Researcher: The surface to be covered is a mostly helical patch where acidic side chains lie beside hydrophobic ones. It belongs to a response regulatory domain-containing protein from the Parcubacteria group.

The target sequence is: MSQKKILIIEDSADLADSLEDMLIFKGYHAIKASTGIAGLKIAPQEKPDLILLDLKLPDIDGYEVLRKLRMDDWGRTARVLVLTASDTTDVVPTDLDLPTEDILHKSHWGIENLAARIEGELLTKDKLK

The starting design, a 63-residue minibinder, is: MLSPEEEEEFERKLEQFLEVLERRVKRFRRAAENSHSAEERWRALQKFIIRTIELFKMFLASL

Here is the predicted structure of the unmutated complex.
């Protein structure tokens, strides 16, 4: 079976490296993008099985990244989990159809808990399809 | 005594562990080479040590 591919869109090198290491340790193929623009370029090319998207990016707002991703044919149905360091859910644009369960607050999710959520996301939804 | 399935799982986990360890060593070497002060190198070393201890604990727990 092919290895699941996960794209990390995160500008913090320390966090991106920690996420990448955890994903490799769990057997995933991990790809990093340090800006929203880089993530938008890589995503349709690599077609990852899951995208981890941080809202705080140096070039564009993470919600804008998601909006632009949804304009692409492949990106319209791409799986995205949004990571946020703070509770900013009161600013979620209504046009994105982003379920609150897909917005993960980093203070509630340690690296091990995030790994478990990623595994469940990839396996459970595949079985239901 | 390990079954063939358990041996295969161990070898896979070992390879994943070694890959992450090598990446952390390379990152530390790069940070130390790019540092401009002993303080920066010391902070890089502390970070490397802490994360590497966590990696060992995760690997041992997976056995």
């Amino acid at each position: 079976m092919s290895q699941k591919k996960i794209l990390i869109i995160e500008d913090s090198a320390d966090l991106a490296d920690s996420l990448e290491d955890m994903l490799i340790f769990k057997g995933y193929h991990a790809i990093k993008a340090s800006t929203g623009i880089a993530g938008l370029k890589i995503a349709p090319q690599e077609k990852p099985d899951l995208i981890l998207l941080d809202l705080k990016l140096p070039d564009i707002d993470g919600y804008e990244v998601l909006r632009k991703l949804r304009m692409d044919d492949w990106g319209r149905t791409a799986r995205v989990l949004v990571l946020t360091a703070s509770d900013t859910t009161d600013v979620v644009p209504t046009d994105l159809d982003l379920p609150t369960e897909d917005i993960l607050h980093k203070s509630h999710w340690g690296i091990e808990n995030l790994a478990a959520r990623i595994e469940g996301e990839l396996l459970t939804k595949d079985k239901l399809k | 005594m390990l079954s063939p399935e358990e041996e295969e799982e161990f070898e896979r986990k070992l390879e994943q562990f070694l890959e992450v360890l090598e990446r952390r060593v390379k990152r530390f070497r790069r940070a130390a080479e790019n540092s401009h002060s002993a303080e920066e190198r010391w902070r890089a070393l502390q970070k490397f040590i802490i994360r590497t201890i966590e990696l060992f604990k995760m690997f041992l727990a997976s056995l």

Modeller: Every structure and outcome here comes from computational prediction, with no laboratory measurement behind it. Mutations are always in the binder, and each mutant is built on and compared with the current lead, initially the starting design.

Researcher: What happens with R to M at position 23, R to Y at position 27 and M to Q at position 58?

Modeller: The arginines sit on binder helix 1 and the methionine on helix 2. Their contacts are unknown, because the starting design cannot be placed reliably on the target. The mutant underperforms in silico. Its placement is also uncertain, so contacts offer no explanation.

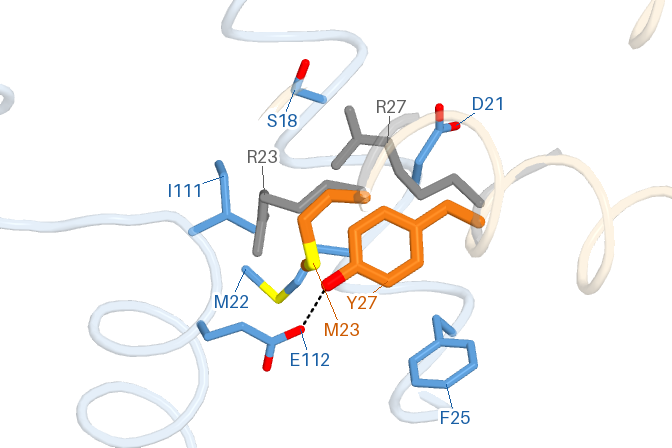
R to Y at position 27 and R to M at position 23 near target D21, M22 and F25, with the old binder overlaid on the new pose (old side chains gray, new orange, target residues blue). Dashes in these pictures mark polar contacts in a single prediction; some don't hold up in repeat predictions, and the text doesn't count them.

Researcher: And R to D at position 23 with R to L at position 27?

Modeller: Again the arginines have no known partners. Predicted binding is weaker, and there is still no dependable pose to interpret.

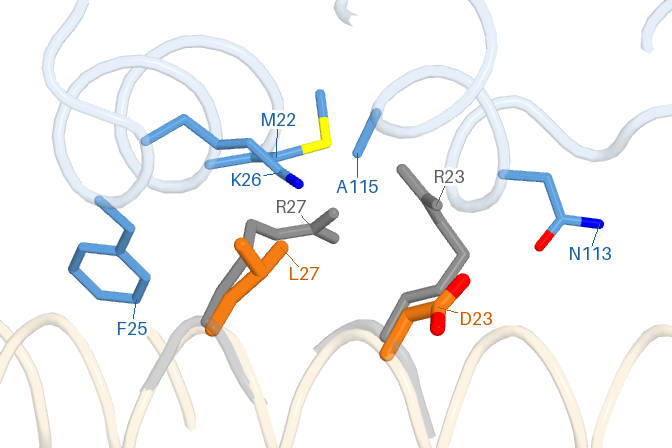
R to D at position 23 and R to L at position 27 near target M22, F25 and K26, with the old binder overlaid on the new pose.

Researcher: What about Q to R at position 16?

Modeller: Q16, on helix 1, likewise has no assignable contacts. This mutant is predicted to bind more tightly and becomes the current lead. R16 hydrogen-bonds to the backbone of target F25 and rests against target F25, K26 and G27. Arginine's reach and hydrogen-bond donors probably help anchor it at the end of that target helix.

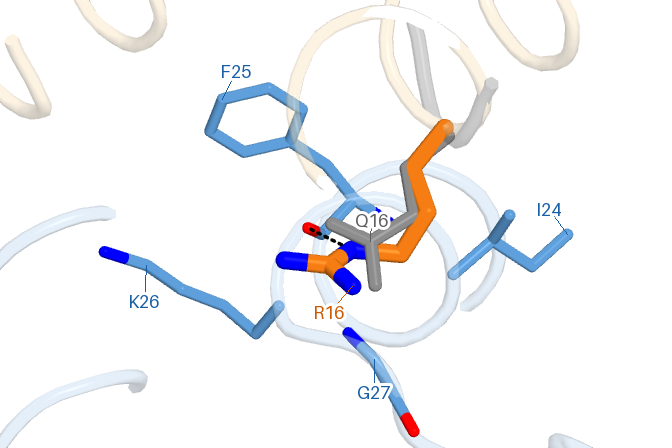
Q to R at position 16, with target I24, F25, K26 and G27.

Researcher: How about R to A at position 24, K to R at position 57 and A to K at position 61?

Modeller: Binder R24 forms a salt bridge with target D21, while the other two, on helix 2, have no consistent contact. The combination outperforms in silico, and all three carry forward. A24 and R57 have no steady partner, but K61 pairs with target E112. Binder S62 now meets target F25, and binder R51 loses a hydrogen bond to target S18. The new charge pair may help, though no mutation is isolated.

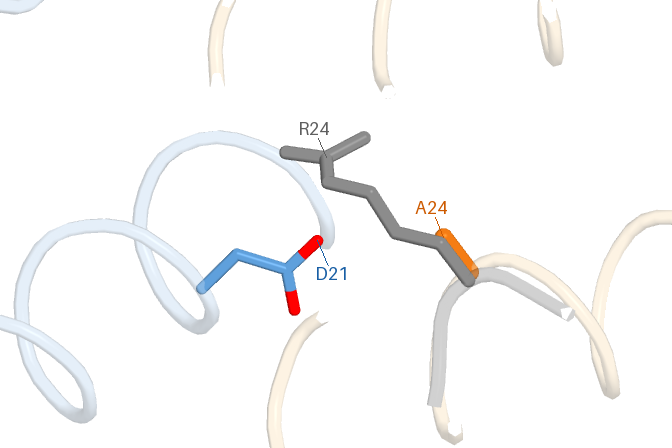
R to A at position 24, beside target D21.

Researcher: What does M to Q at position 58 do alone?

Modeller: M58 nestles against target M22 and F25. With glutamine, the design is predicted to bind more weakly. Q58 only grazes target F25, I111 and E112, suggesting that a polar amide suits this greasy patch poorly.

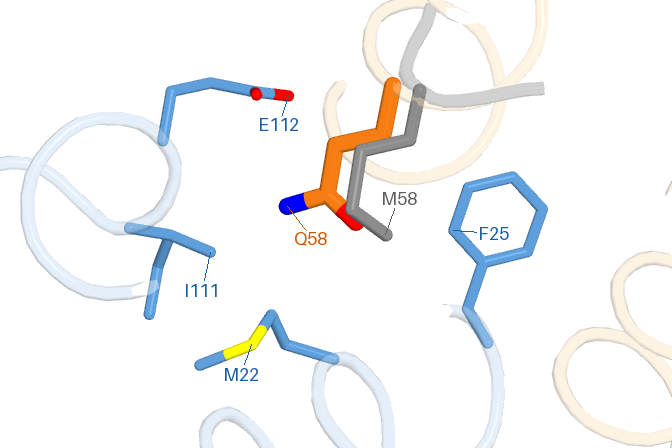
M to Q at position 58, among target M22, F25, I111 and E112.

Researcher: And K to F at position 13, F to Y at position 17 and E to D at position 19?

Modeller: Along helix 1, K13 brushes target F25, F17 presses against it, and E19 lies on target I24. In silico, the mutant underperforms. Both new rings contact target F25, but D19 scarcely reaches target I24, and binder S62 loses its hold on target F25. Extra aromatic contact apparently fails to offset the other changes.

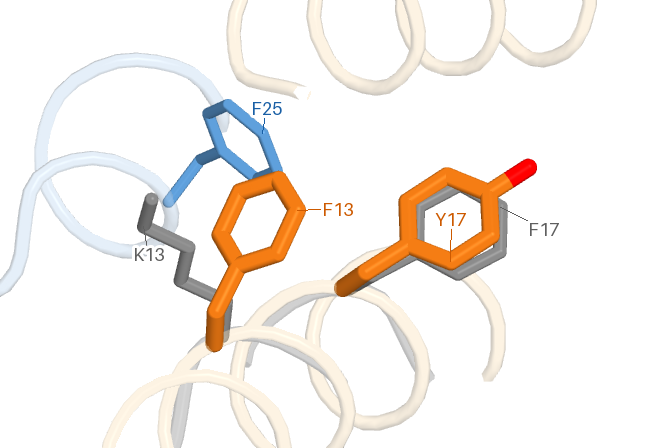
F to Y at position 17 and K to F at position 13, around target F25.

Researcher: What of K to E at position 13, R to F at position 27 and M to R at position 58?

Modeller: K13 skims target F25, R27 forms salt bridges with target D17 and D21, and M58 covers target M22 and F25. Predicted binding is far weaker, with no reliable pose. Removing salt bridges and putting charge on a hydrophobic patch could both contribute.

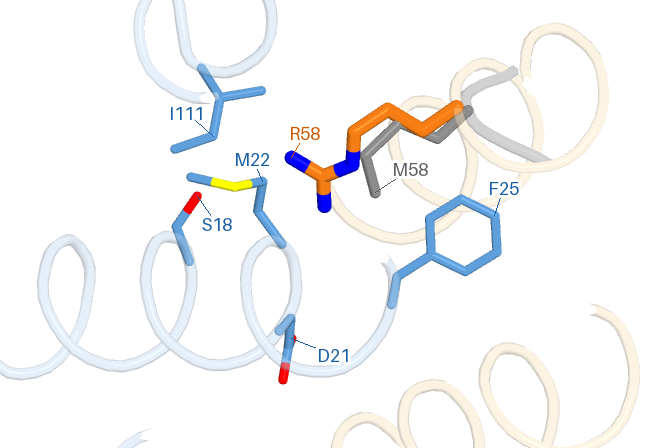
M to R at position 58 near target M22, F25 and I111, with the mutant overlaid on the earlier pose.

Researcher: How does K to R at position 13 fare with S to M at position 62?

Modeller: Both old residues meet target F25, K13 only faintly. The pair underperforms in silico. The replacements keep similar contacts, binder R51 gains a salt bridge to target D14, and binder M58 reaches target E112. These contacts do not explain the decline.

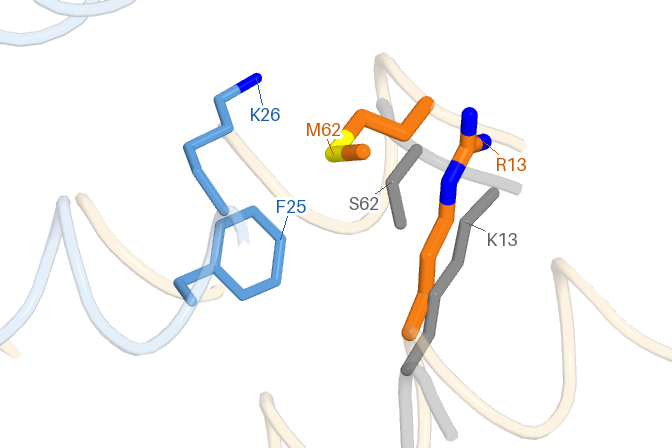
S to M at position 62 and K to R at position 13, with target F25 and K26.

Researcher: And F to P at position 17 with S to V at position 62?

Modeller: F17 and S62 both lean on target F25. This mutant is predicted to bind much more weakly and cannot be placed with confidence. Proline lacks the backbone hydrogen-bond donor that a helix needs, so it is the likelier cause, although valine may contribute.

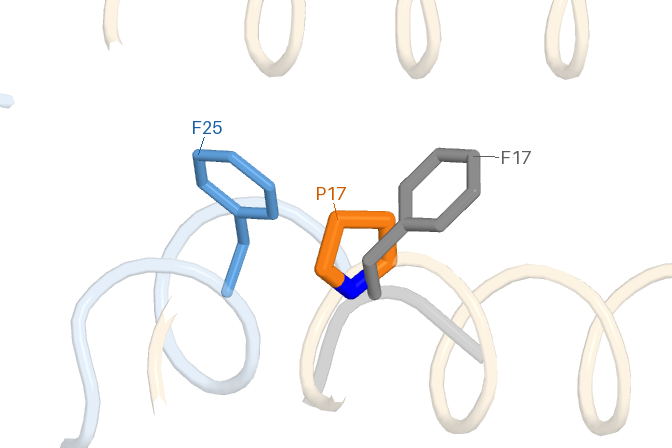
F to P at position 17, beside target F25.

Researcher: What about V to N at position 20?

Modeller: V20, on helix 1, sits against target D21, I24 and F25. Asparagine weakens the predicted binding. It hydrogen-bonds to the backbone of target D21 and still meets target I24, but leaves target F25, while binder R16 loses its backbone hydrogen bond. Nonpolar fit seems to matter more here than an added polar bond.

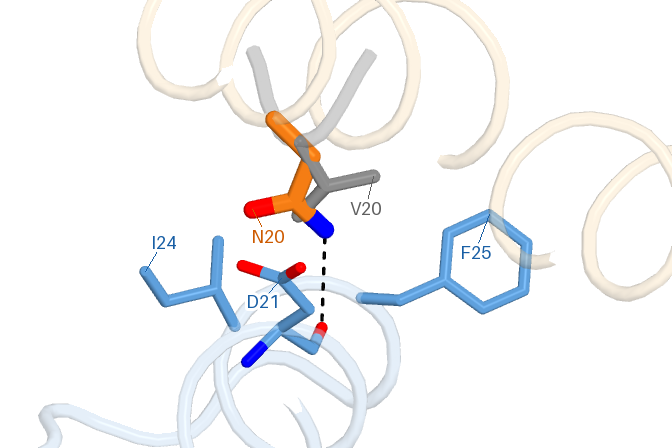
V to N at position 20, with target D21, I24 and F25.

Researcher: Take F to Y at position 17, V to A at position 20 and R to K at position 51. What follows?

Modeller: F17 and V20 share target F25, while R51, on helix 2, contacts target S18 and pairs with target D21. The mutant underperforms badly in silico, leaving no trustworthy pose. Modest substitutions may add up when they disturb both hydrophobic and charged contacts.

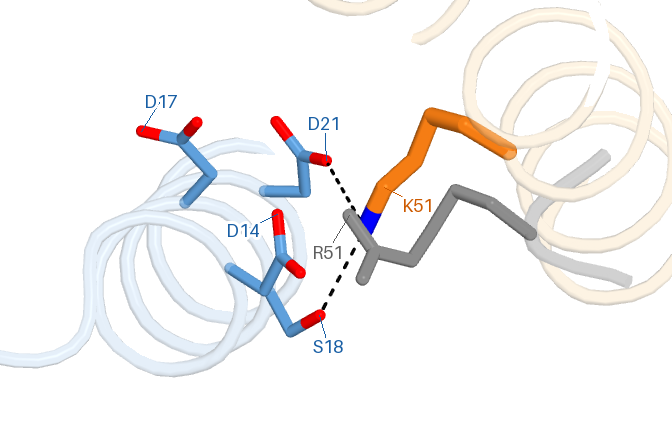
R to K at position 51, with target D14, D17, S18 and D21.

Researcher: What does R to T at position 23 do?

Modeller: R23 bridges target E20 and D21 and lies on target I24, though near the like charge of target K32. The mutant is predicted to bind more weakly. T23 hardly reaches target D21, and binder E19 slips off target I24. Binder R27 picks up target E20 but also approaches target K32. Threonine is probably too short, besides being neutral, to serve these acids.

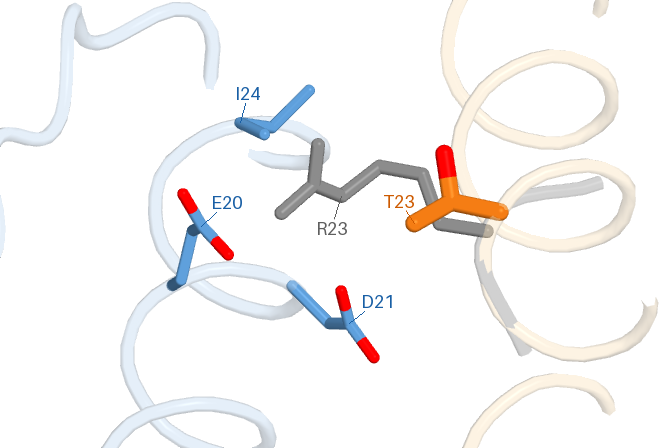
R to T at position 23, with target E20, D21 and I24.

Researcher: And K to M at position 47 with R to A at position 51?

Modeller: On helix 2, K47 pairs with target D14 and R51 with target D21. This one underperforms in silico. M47 still touches target D14, A51 just brushes target S18, and binder E54 gains contact with target I111. The lost salt bridges are the likely cost.

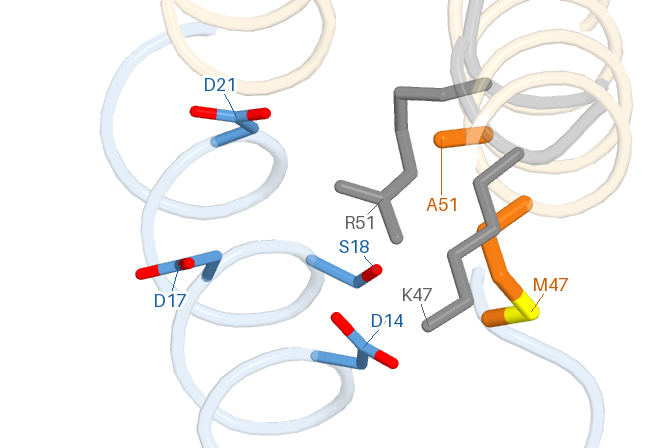
R to A at position 51 and K to M at position 47, with target D14, S18 and D21.

Researcher: How about E to D at position 40 with R to H at position 51?

Modeller: E40 has no lasting contact, whereas R51 engages target S18 and D21. The mutant outperforms in silico and becomes the current lead. D40 stays off the interface, while H51 fits against both target residues and hydrogen-bonds to target D21. Binder E54 gains target I111, and binder E19 loosens from target I24. Histidine's compact polar ring plausibly makes up for the salt bridge, but its effect is not isolated.

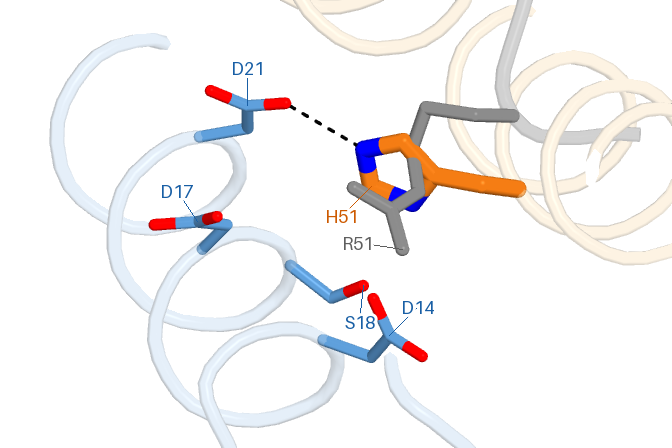
R to H at position 51, with target D14, D17, S18 and D21.

Researcher: What about E to Y at position 19 with R to L at position 57?

Modeller: E19 now only grazes target I24, and R57 target E112. Predicted binding is essentially unchanged, so neither mutation is kept. Y19 settles on target I24 and L57 has no steady contact. These changes may be minor, or may cancel.

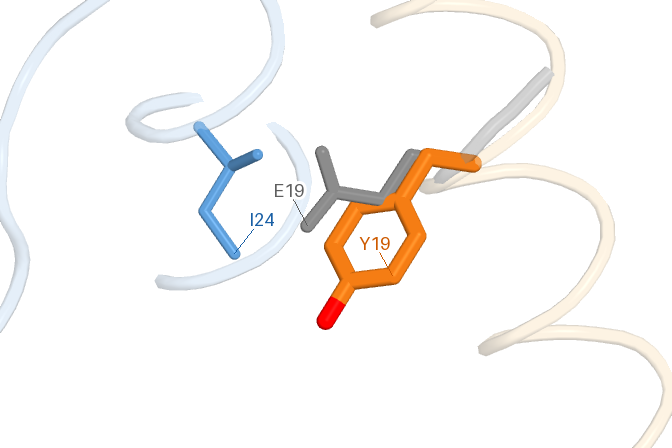
E to Y at position 19, beside target I24.

Researcher: And M to L at position 58?

Modeller: M58 contacts target M22, F25 and E112, with a backbone hydrogen bond to the last. The leucine mutant is predicted to bind more tightly and is carried forward. L58 keeps the same neighbours without that bond. Being hydrophobic, helix-friendly and less flexible, leucine may fill the site more economically.

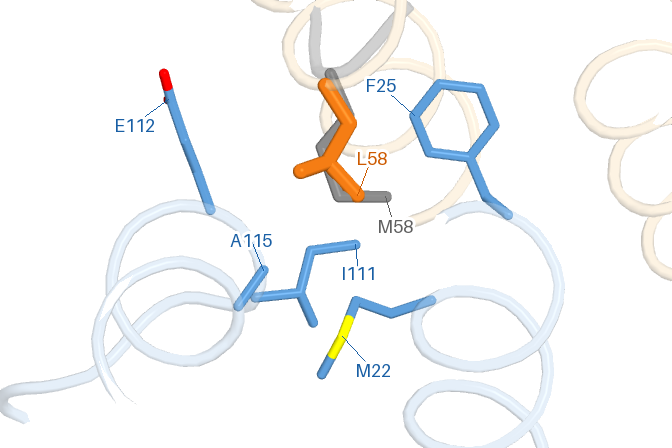
M to L at position 58, among target M22, F25, I111 and E112.

Researcher: What happens with R to N at position 27 and K to N at position 47?

Modeller: R27 pairs with target D17 and D21, and K47 with target D14. The mutant underperforms by a wide margin in silico. N27 and N47 make only glancing contact with target D17 and D14, respectively. Short, neutral amides presumably cannot replace long, positive side chains along this acidic stretch.

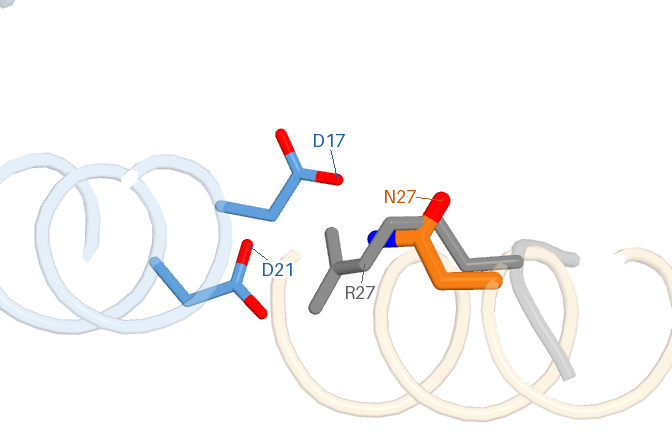
R to N at position 27, with target D17 and D21.

Researcher: Which design is best overall?

Modeller: The lead that gains L58, which also carries R16, A24, D40, H51, R57 and K61. It has a confidently modelled interface and is predicted to bind far more tightly than the start.

Its sequence is: MLSPEEEEEFERKLERFLEVLERAVKRFRRAAENSHSAEDRWRALQKFIIHTIELFRLFLKSL

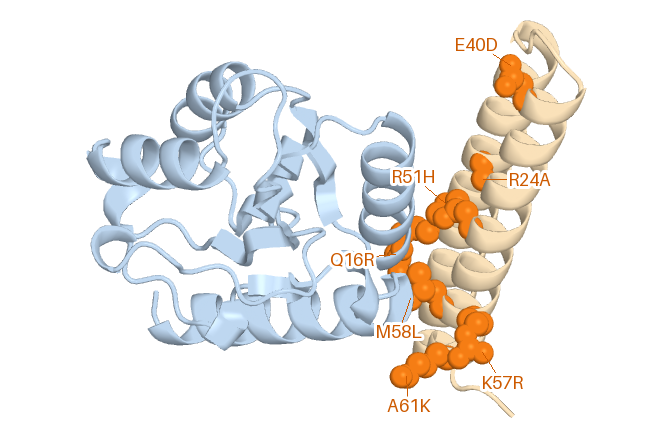
The final complex, with the target pale blue, the binder pale orange and side chains that differ from the start as orange spheres.

Researcher: What does this target want from a binder?

Modeller: The predictions favor hydrophobic side chains around target M22, I24 and F25, supplied by binder F17, V20 and L58, with F59 and S62 alongside. Binder R16 secures that patch's edge through the target backbone.

For the acids, they favor long, positive side chains: binder R23, R27 and K47 facing target D14, D17, E20 and D21, and binder R57 and K61 facing target E112, although position 57 appears tolerant. Binder H51 offers a compact hydrogen-bonding partner for target D21.

They disfavor polar replacements at binder positions 20 and 58 and a short, neutral residue at 23. Judging from combined mutations, they also argue against proline within helix 1 and against removing the positive charges at 27 and 47.